Engineer: The target is the BRCT domain of DNA ligase from Mycobacterium leprae: SVLPTCEGLTIVVTGSLAGFSRDDAKEAIVARGGKVAGSVSKKIAYVVVGDLPGYKYDKAVELGVPILNEDGFRLLLEQGPPVQQVVD

The starting nanobody, numbered sequentially like the target, is: QVQLQESGGGLVQAGGSLRLSCAASGRTSVLSGMGWFRQAPGKEREFVTAIDWSYGYTNYADSVKGRFTISRDNAKNTAYLQMNSLKPEDTAVYYCAGSIFSHVRGPEQYPYWGQGTQVTVSS

The two are predicted to dock like this:
Amino acid sequence: SVLPTCEGLTIVVTGSLAGFSRDDAKEAIVARGGKVAGSVSKKIAYVVVGDLPGYKYDKAVELGVPILNEDGFRLLLEQGPPVQQVVD
Amino acid sequence: QVQLQESGGGLVQAGGSLRLSCAASGRTSVLSGMGWFRQAPGKEREFVTAIDWSYGYTNYADSVKGRFTISRDNAKNTAYLQMNSLKPEDTAVYYCAGSIFSHVRGPEQYPYWGQGTQVTVSS
Repeated sequence: SVLPTCEGLTIVVTGSLAGFSRDDAKEAIVARGGKVAGSVSKKIAYVVVGDLPGYKYDKAVELGVPILNEDGFRLLLEQGPPVQQVVD
Repeated sequence: QVQLQESGGGLVQAGGSLRLSCAASGRTSVLSGMGWFRQAPGKEREFVTAIDWSYGYTNYADSVKGRFTISRDNAKNTAYLQMNSLKPEDTAVYYCAGSIFSHVRGPEQYPYWGQGTQVTVSS
């Protein structure tokens, strides 16, 4: 089983990811409690941007939706949304 | 696992200029956003500016718009803050910050921080 690191998050994936097919990215998000949407709106938590992302990238910028790259997506899947690091 | 190091702070007369640098090292490929916050004595840390690392979109706090310019050198994993027309109100510790997200303004959205560099603008 996997940790629910995407619980409560609706995510748009746009462009081509090197390490994920479209279906793989969707399955990874859903397996961790998230949802995948096809359109960018203010309800979207994050937009994952691969190569050649097209108009969805521009829409995310317009609406102020946080954008992450593929390596950041892998970190999100593993650890969930980041919090401010605590210095020990 | 991202480390950030600021440089370029100092003392400058009002109307003057300074350029800050922030070098990123470690697992920098996860970064989508890098930017600057500042904190004056007795005040909360506030957003100054950020740049989208891949596409170069910039975002500025209203108080610095037109006077400050953020830029990046992706080959060096370094962001720069050019501060012009400095005012005493710009006096603060300036912190470089990094995030896996771009287009975010809240300090809670930035997991990676430098140690800060003092900028003092005398009247």

Analyst: All structures and binding effects here are computed from modelled interfaces, not measured.

Engineer: The first step is p.Tyr112Thr in CDR3, where the tyrosine rests against target Gln85. True or false: the binder no longer binds as well.

Analyst: True, it is predicted to bind less well, and no reliable pose emerges. Threonine may be too short to replace the ring. The starting sequence remains the working design.

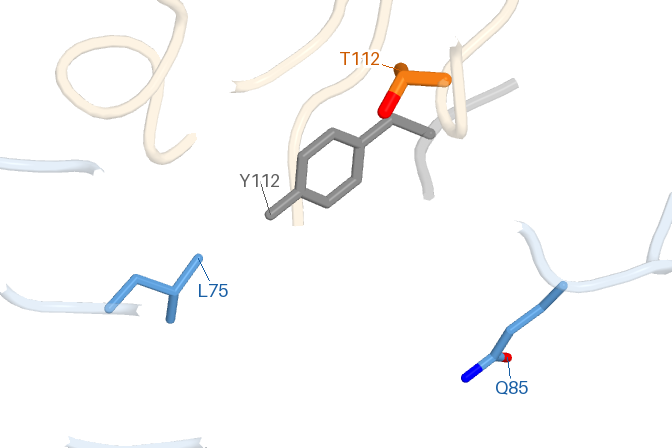
The p.Tyr112Thr change near target Leu75 and Gln85, with the old side chain gray, the new one orange and target residues blue. The close-ups each come from a single predicted structure, whose polar contacts are dashed; the discussion ignores those that don't recur across predictions.

Engineer: In CDR3, Ser102 pairs backbones with target Ile67, and His103 touches target Val61 and Ile67. Are p.Ser102Ala and p.His103Phe together likely to strengthen binding?

Analyst: Yes, likely, and both enter the working design. Ala102 keeps the backbone hydrogen bond and adds packing against Ile67, while Phe103 retains both neighbours. Elsewhere, binder Val30 gains target Leu75 and binder Tyr55 loses target Val49. Nonpolar side chains probably suit this hydrophobic patch, though neither change can take sole credit.

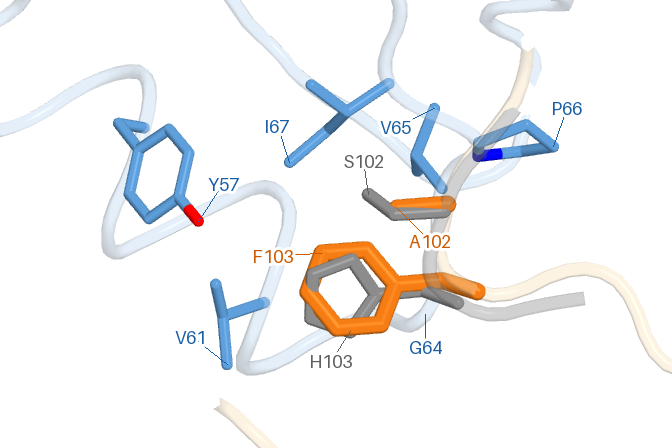
The p.Ser102Ala and p.His103Phe changes beside target Val61, Pro66 and Ile67.

Engineer: Val30 in CDR1 lies against target Asp71 and Leu75, and Ala102 against target Ile67. Does p.Val30Ile with p.Ala102Thr weaken or strengthen binding?

Analyst: It weakens predicted binding sharply, so both are dropped. Ile30 loses Leu75, while Thr102 keeps alanine's contacts. A branched side chain might crowd the backbone pairing, but the two effects aren't separated.

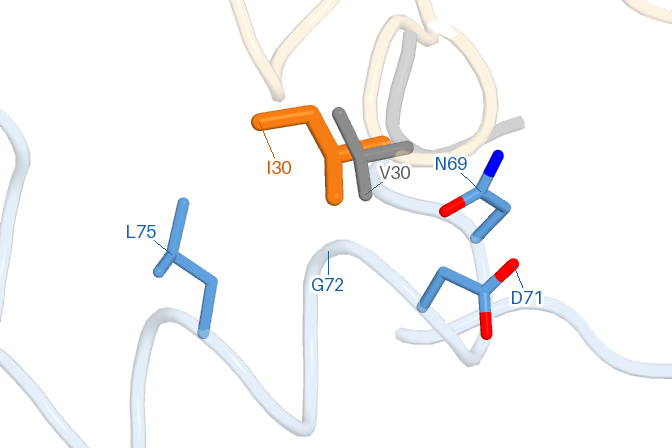
The p.Val30Ile change near target Asp71 and Leu75.

Engineer: The binder's Tyr57, in CDR2, packs against the target's own Tyr57 and Val61. Assess whether p.Tyr57Lys gains or loses affinity.

Analyst: It is likely to lose a great deal and isn't kept. Lysine reaches both residues and even forms a salt bridge with target Asp58. Presumably a flexible chain covers this helix face less well than a flat ring, and the charge pair can't compensate.

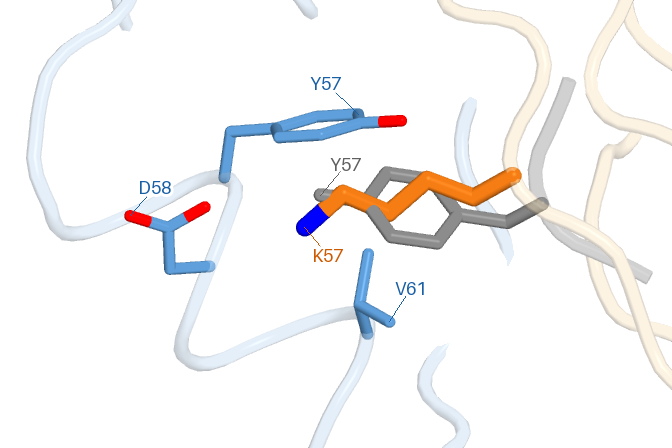
The p.Tyr57Lys change facing target Tyr57, Asp58 and Val61.

Engineer: Ser32 in CDR1 hydrogen-bonds to the backbone of target Asn69. Phe101 in CDR3 sits among target Tyr46, Pro66, Leu68 and Pro82. Tell me whether p.Ser32Val with p.Phe101Ile affects binding.

Analyst: It seems to: predicted binding weakens greatly, with no trustworthy pose, and we discard both. Valine lacks the hydroxyl for that bond, and isoleucine may underfill the hydrophobic pocket. Either could be responsible.

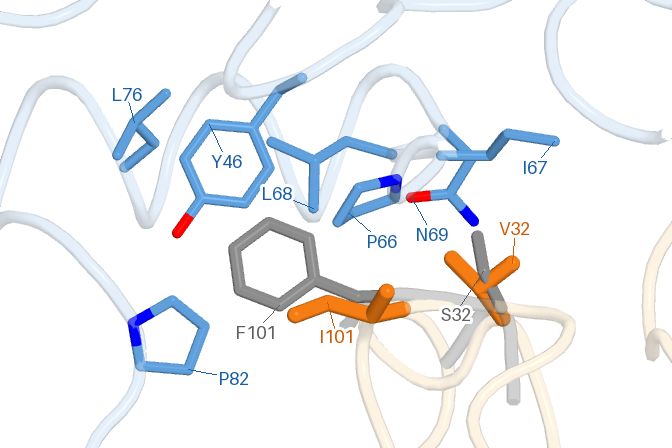
The p.Ser32Val and p.Phe101Ile changes with target Tyr46, Pro66, Leu68, Asn69 and Pro82.

Engineer: How would you characterise the impact of p.Tyr57Met with p.Phe101Ile on the bound state? These replace the rings on target Tyr57 and Val61 and in the target's Tyr46 pocket.

Analyst: The modelled bound state is strongly destabilised, so neither stays. No convincing pose remains to inspect, but both replacements are hydrophobic, which suggests that shape matters too.

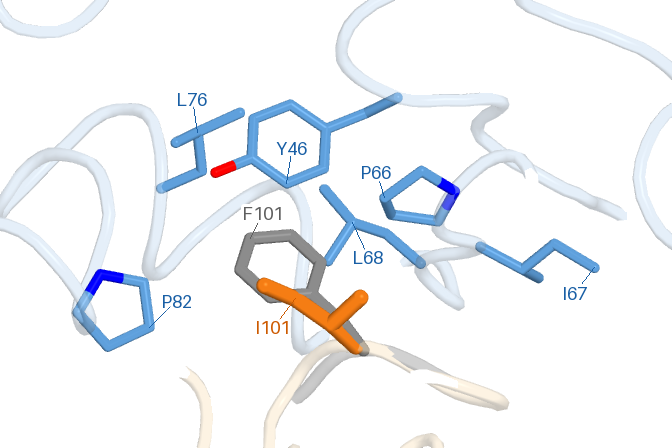
The p.Phe101Ile change among target Tyr46, Pro66, Leu68 and Pro82.

Engineer: In CDR3, Glu108 touches target Val83 and Pro111 touches target Pro82. True or false: with p.Glu108Gln and p.Pro111Tyr, the binder falls behind the working design.

Analyst: True, it is predicted to bind far less well, and the pair is rejected. Gln108 shifts to target Gln84, and Tyr111 spreads over Pro82, Val83 and Gln84. Binder Ile100 trades target Gly72 for Leu68. The broader contact with the target's tail doesn't explain the loss.

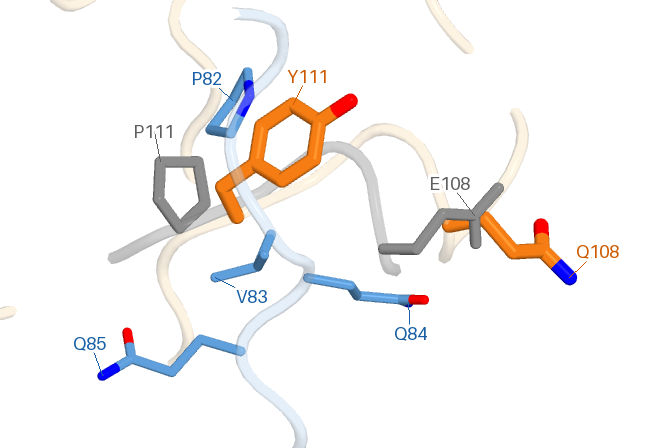
The p.Glu108Gln and p.Pro111Tyr changes along target Pro82, Val83 and Gln84.

Engineer: Tyr55 in CDR2 leans on target Tyr57. Is p.Tyr55Arg likely to strengthen binding?

Analyst: Yes, likely, and it joins the working design. Arginine keeps that contact and adds a salt bridge to target Asp58. Its flat, charged tip plausibly suits an aromatic ring beside an acid, although the bridge doesn't persist in later models.

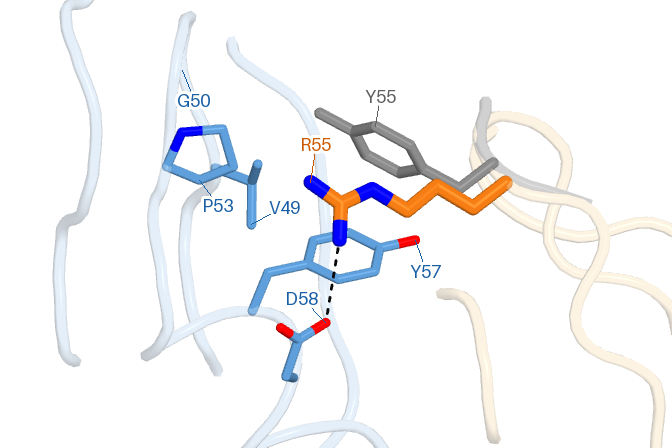
The p.Tyr55Arg change near target Pro53, Tyr57 and Asp58.

Engineer: In CDR3, Pro107 has no lasting contact with the target, and Gln109 only grazes target Pro82. Does p.Pro107Arg with p.Gln109Met weaken or strengthen binding?

Analyst: It strengthens predicted binding, and both are carried forward. Arg107 makes no consistent contact either, while Met109 brushes target Tyr46 and Pro82. Methionine may suit that nonpolar rim, but such faint contacts leave the gain largely unexplained.

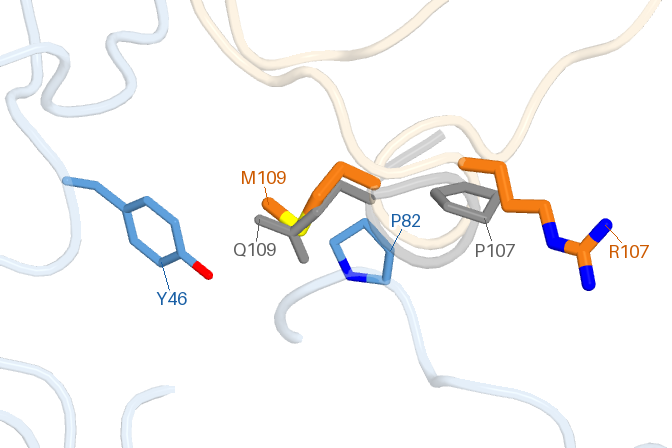
The p.Pro107Arg and p.Gln109Met changes with target Tyr46 and Pro82.

Engineer: Arg55 rests on target Tyr57, and Val104 in CDR3 on target Pro66. Assess whether p.Arg55Tyr with p.Val104Ala gains or loses affinity.

Analyst: It is likely to lose heavily and is set aside. The complex has no dependable pose. One change undoes an earlier gain, and the other probably removes hydrophobic cover from Pro66.

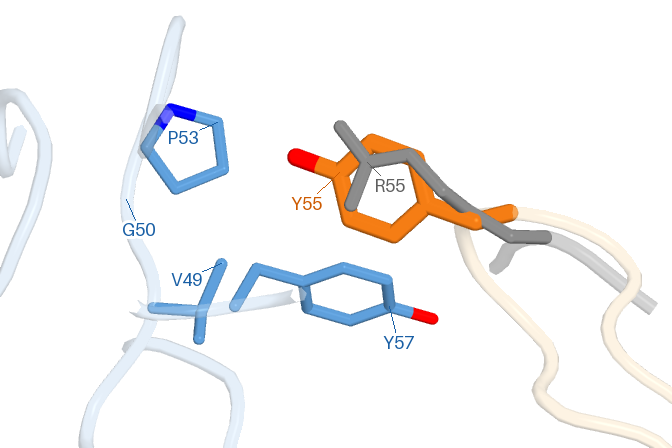
The p.Arg55Tyr change near target Val49, Pro53 and Tyr57.

Engineer: Tell me whether p.Pro111Met, replacing the proline against target Pro82, affects binding.

Analyst: It doesn't appear to in the predictions, so proline stays. Methionine keeps the Pro82 contact, and binder Leu31 gains a backbone hydrogen bond to target Asn69. Either nonpolar side chain seems adequate at this edge.

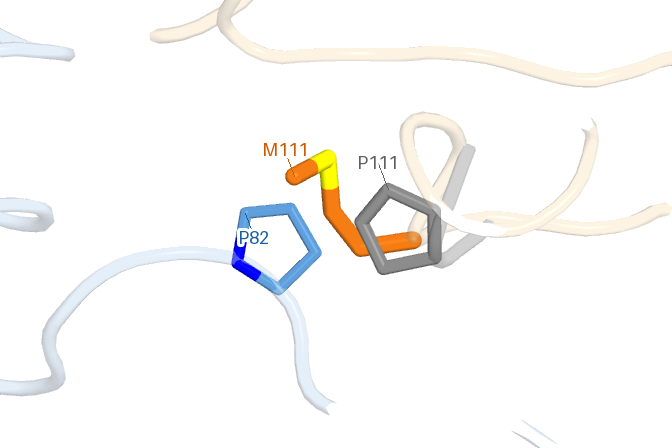
The p.Pro111Met change beside target Pro82.

Engineer: Ser29 in CDR1 hydrogen-bonds to target Asp71 and, through its backbone, to target Asn69. Ser32 bonds to Asn69's backbone. How would you characterise the impact of p.Ser29Lys with p.Ser32Asn on the bound state?

Analyst: It is predicted to be greatly destabilised, and both serines stay. Lys29 keeps the backbone bond but merely touches Asp71, while Asn32 bonds to target Ile67's backbone instead. A new salt bridge from binder Arg27 to target Glu78 doesn't rescue it. The small hydroxyls probably fit this polar patch better.

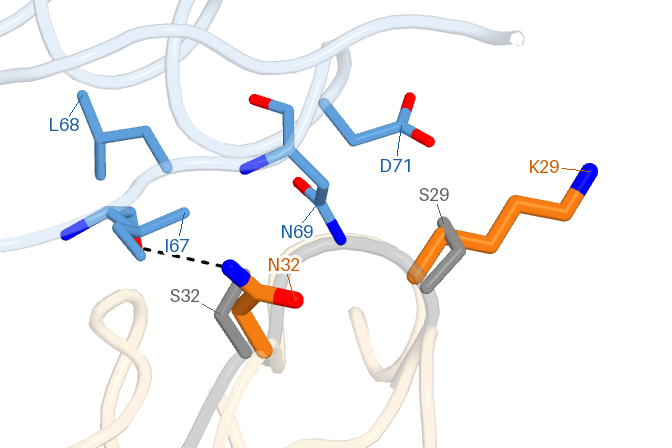
The p.Ser29Lys and p.Ser32Asn changes near target Ile67, Asn69 and Asp71.

Engineer: Next, p.Ser29Asn and p.Ala102Ile alter the contacts with target Asn69 and Asp71, and with target Ile67. True or false: the binder no longer binds as well.

Analyst: True, predicted binding is much poorer, with no credible pose, so neither is adopted. Isoleucine branches close to the backbone, as threonine does, which hints again at crowding at binder position 102. Losing the serine hydroxyl could also contribute.

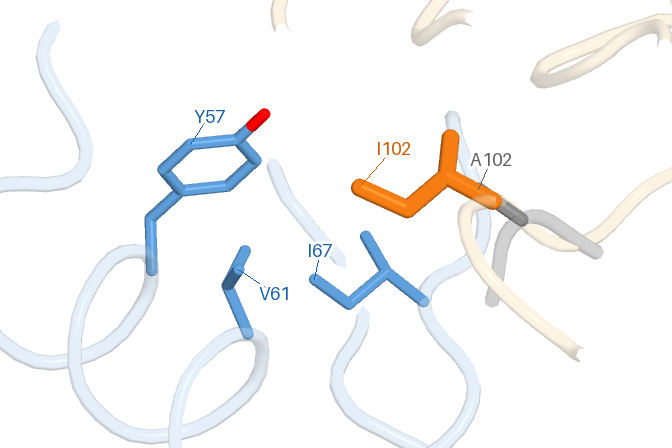
The p.Ala102Ile change beside target Tyr57, Val61 and Ile67.

Engineer: Ser29 bonds to target Asn69 and Asp71, and Val30 touches Asp71 and target Leu75. Is p.Ser29Thr with p.Val30Ile likely to strengthen binding?

Analyst: No, it is probably neutral, and the working design stands. Thr29 preserves both hydrogen bonds, consistent with the hydroxyl mattering. Ile30 again loses Leu75, yet is tolerated here, which casts suspicion on Thr102 for the earlier loss.

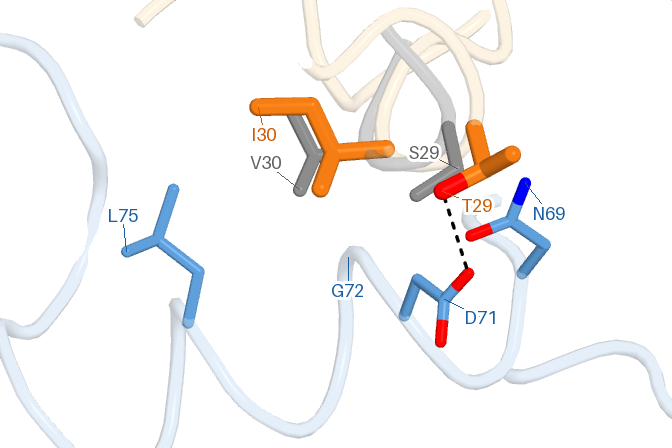
The p.Ser29Thr and p.Val30Ile changes near target Asn69, Asp71 and Leu75.

Engineer: Does p.Val30Glu with p.Ser54Gly weaken or strengthen binding? The valine contacts target Asp71 and Leu75, and the CDR2 serine just skims target Tyr57.

Analyst: It weakens predicted binding severely, and both are left out. Glu30 loses Leu75 and sits against Asp71, where like charges may repel. Binder Gly54 still skims Tyr57 but could loosen its loop, and binder Phe103 loses target Ile67.

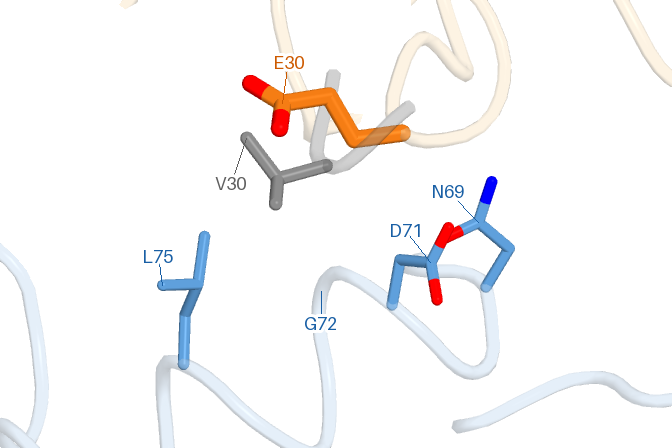
The p.Val30Glu change beside target Asp71 and Leu75.

Engineer: Arg55 lies on target Tyr57, and Phe101 meets target Tyr46, Pro66, Leu68 and Pro82. Assess whether p.Arg55Gly with p.Phe101Ile gains or loses affinity.

Analyst: A large loss is likely, so we keep neither. Gly55 has no stable contact, though binder Trp53 picks up target Val49 and Tyr57. Ile101 no longer reaches Leu68, and binder Val104 loses Pro66. That fits an underfilled pocket, but Ile101 always comes with another change, so its share is uncertain.

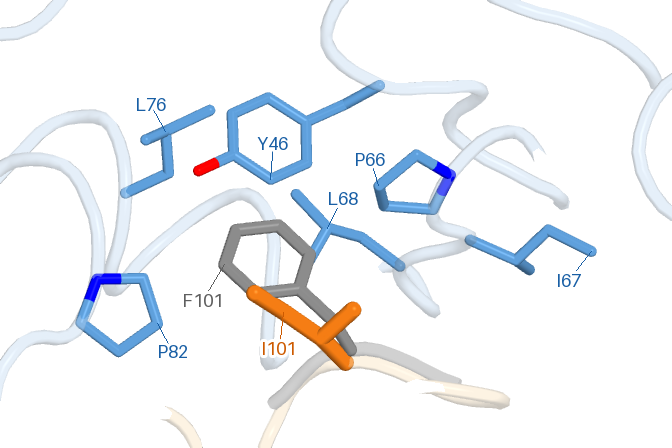
The p.Phe101Ile change with target Tyr46, Pro66, Leu68 and Pro82.

Engineer: Arg27 in CDR1 lightly touches target Leu75 and Glu78, and Ser32 bonds to target Asn69's backbone. Tell me whether p.Arg27Glu with p.Ser32Gly affects binding.

Analyst: It seems to: predicted binding drops steeply, no pose is reliable, and both are discarded. Glu27 could repel Glu78, while glycine cannot supply serine's side-chain hydrogen bond.

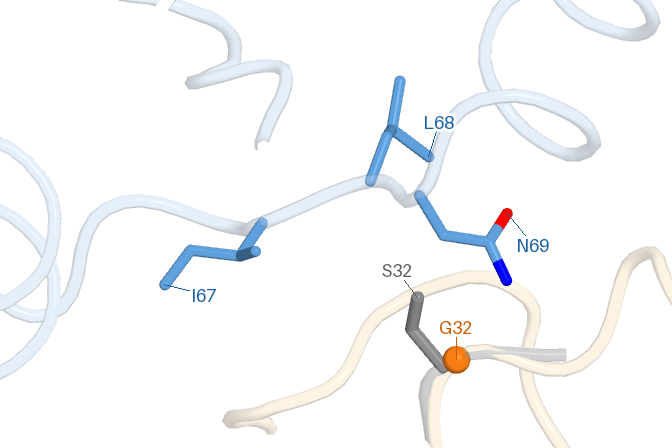
The p.Ser32Gly change near target Ile67, Leu68 and Asn69.

Engineer: How would you characterise the impact of p.Ser32Asn alone, at that same bond to target Asn69?

Analyst: The modelled bound state is strongly destabilised, so serine remains. Asparagine again touches Asn69 but bonds to target Ile67's backbone, and binder Ile100 moves off target Gly72 onto Leu68 and Pro82. This change suffices for a large loss, suggesting that serine's short reach matters as well as its polarity.

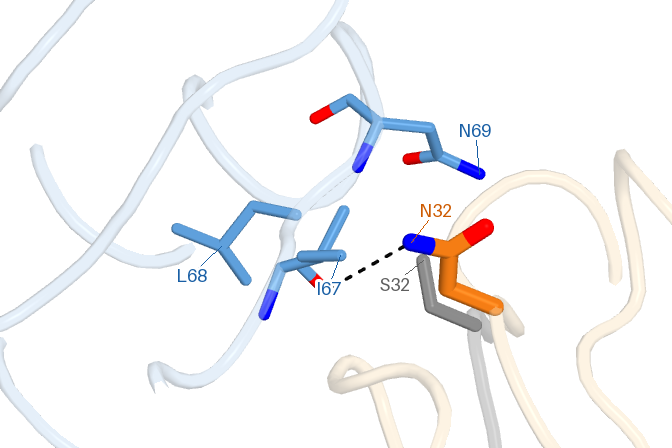
The p.Ser32Asn change beside target Ile67, Leu68 and Asn69.

Engineer: Binder Tyr57 covers target Tyr57 and Val61, while Met109 brushes target Tyr46 and Pro82. True or false: with p.Tyr57Ile and p.Met109Val, the binder no longer binds as well.

Analyst: True, it is predicted to bind far less well, and neither is retained. Ile57 makes no lasting contact, and Val109 only grazes target Gln84. The effects are entangled, but every replacement of this tyrosine accompanies a loss, suggesting its ring matters.

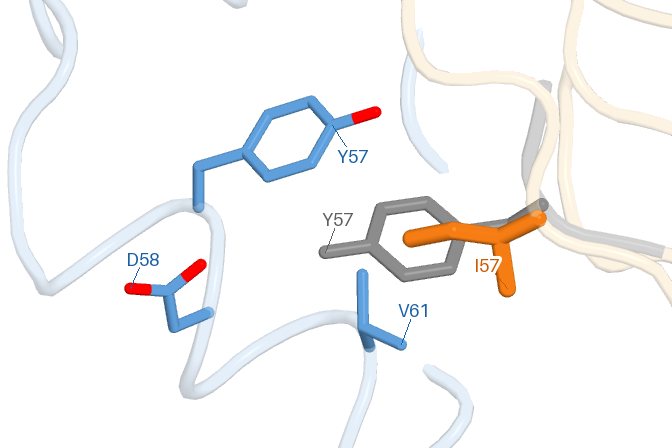
The p.Tyr57Ile change facing target Tyr57, Asp58 and Val61.

Engineer: Which design comes out best overall?

Analyst: The one carrying p.Tyr55Arg, p.Ser102Ala, p.His103Phe, p.Pro107Arg and p.Gln109Met. It is predicted to bind far better than the start, with moderate confidence in its interface. Its sequence is: QVQLQESGGGLVQAGGSLRLSCAASGRTSVLSGMGWFRQAPGKEREFVTAIDWSRGYTNYADSVKGRFTISRDNAKNTAYLQMNSLKPEDTAVYYCAGSIFAFVRGREMYPYWGQGTQVTVSS

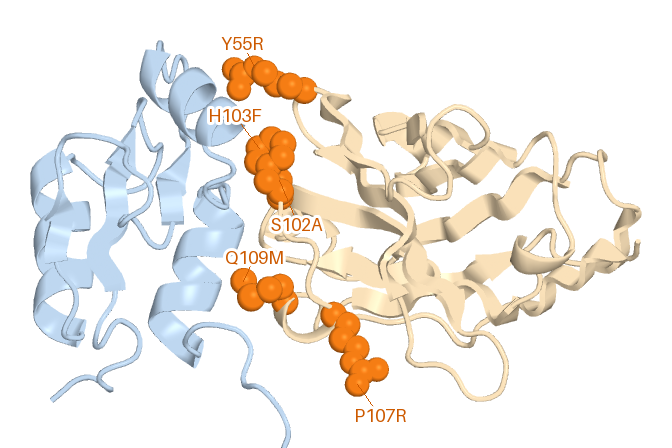
The final complex, with the target pale blue, the binder pale orange and side chains that differ from the start as orange spheres.

Engineer: What does this target want from a binder?

Analyst: The predictions favor a hydrophobic CDR3: Phe101 among target Tyr46, Pro66, Leu68 and Pro82, a small Ala102 pairing backbones with target Ile67, Phe103 against target Val61 and Ile67, and Val104 on Pro66. Binder position 111 accepts proline or methionine, and Tyr112 is best left alone. Arg107 and Met109 are favored as a pair, for unclear reasons.

In CDR2, they favor tyrosine at position 57 and arginine at 55, facing the target helix bearing Tyr57, Asp58 and Val61. In CDR1, they favor serine at 32 for target Asn69's backbone, serine or threonine at 29 for target Asp71, and valine or isoleucine at 30.

They caution against giving up the binder's rings at 57 and 101, branching at 102, and placing acids beside target Asp71 or Glu78, though much of that rests on paired changes. The clearest warnings come from single changes: lysine at 57 and asparagine at 32 each form a new polar bond, yet are predicted to bind far worse.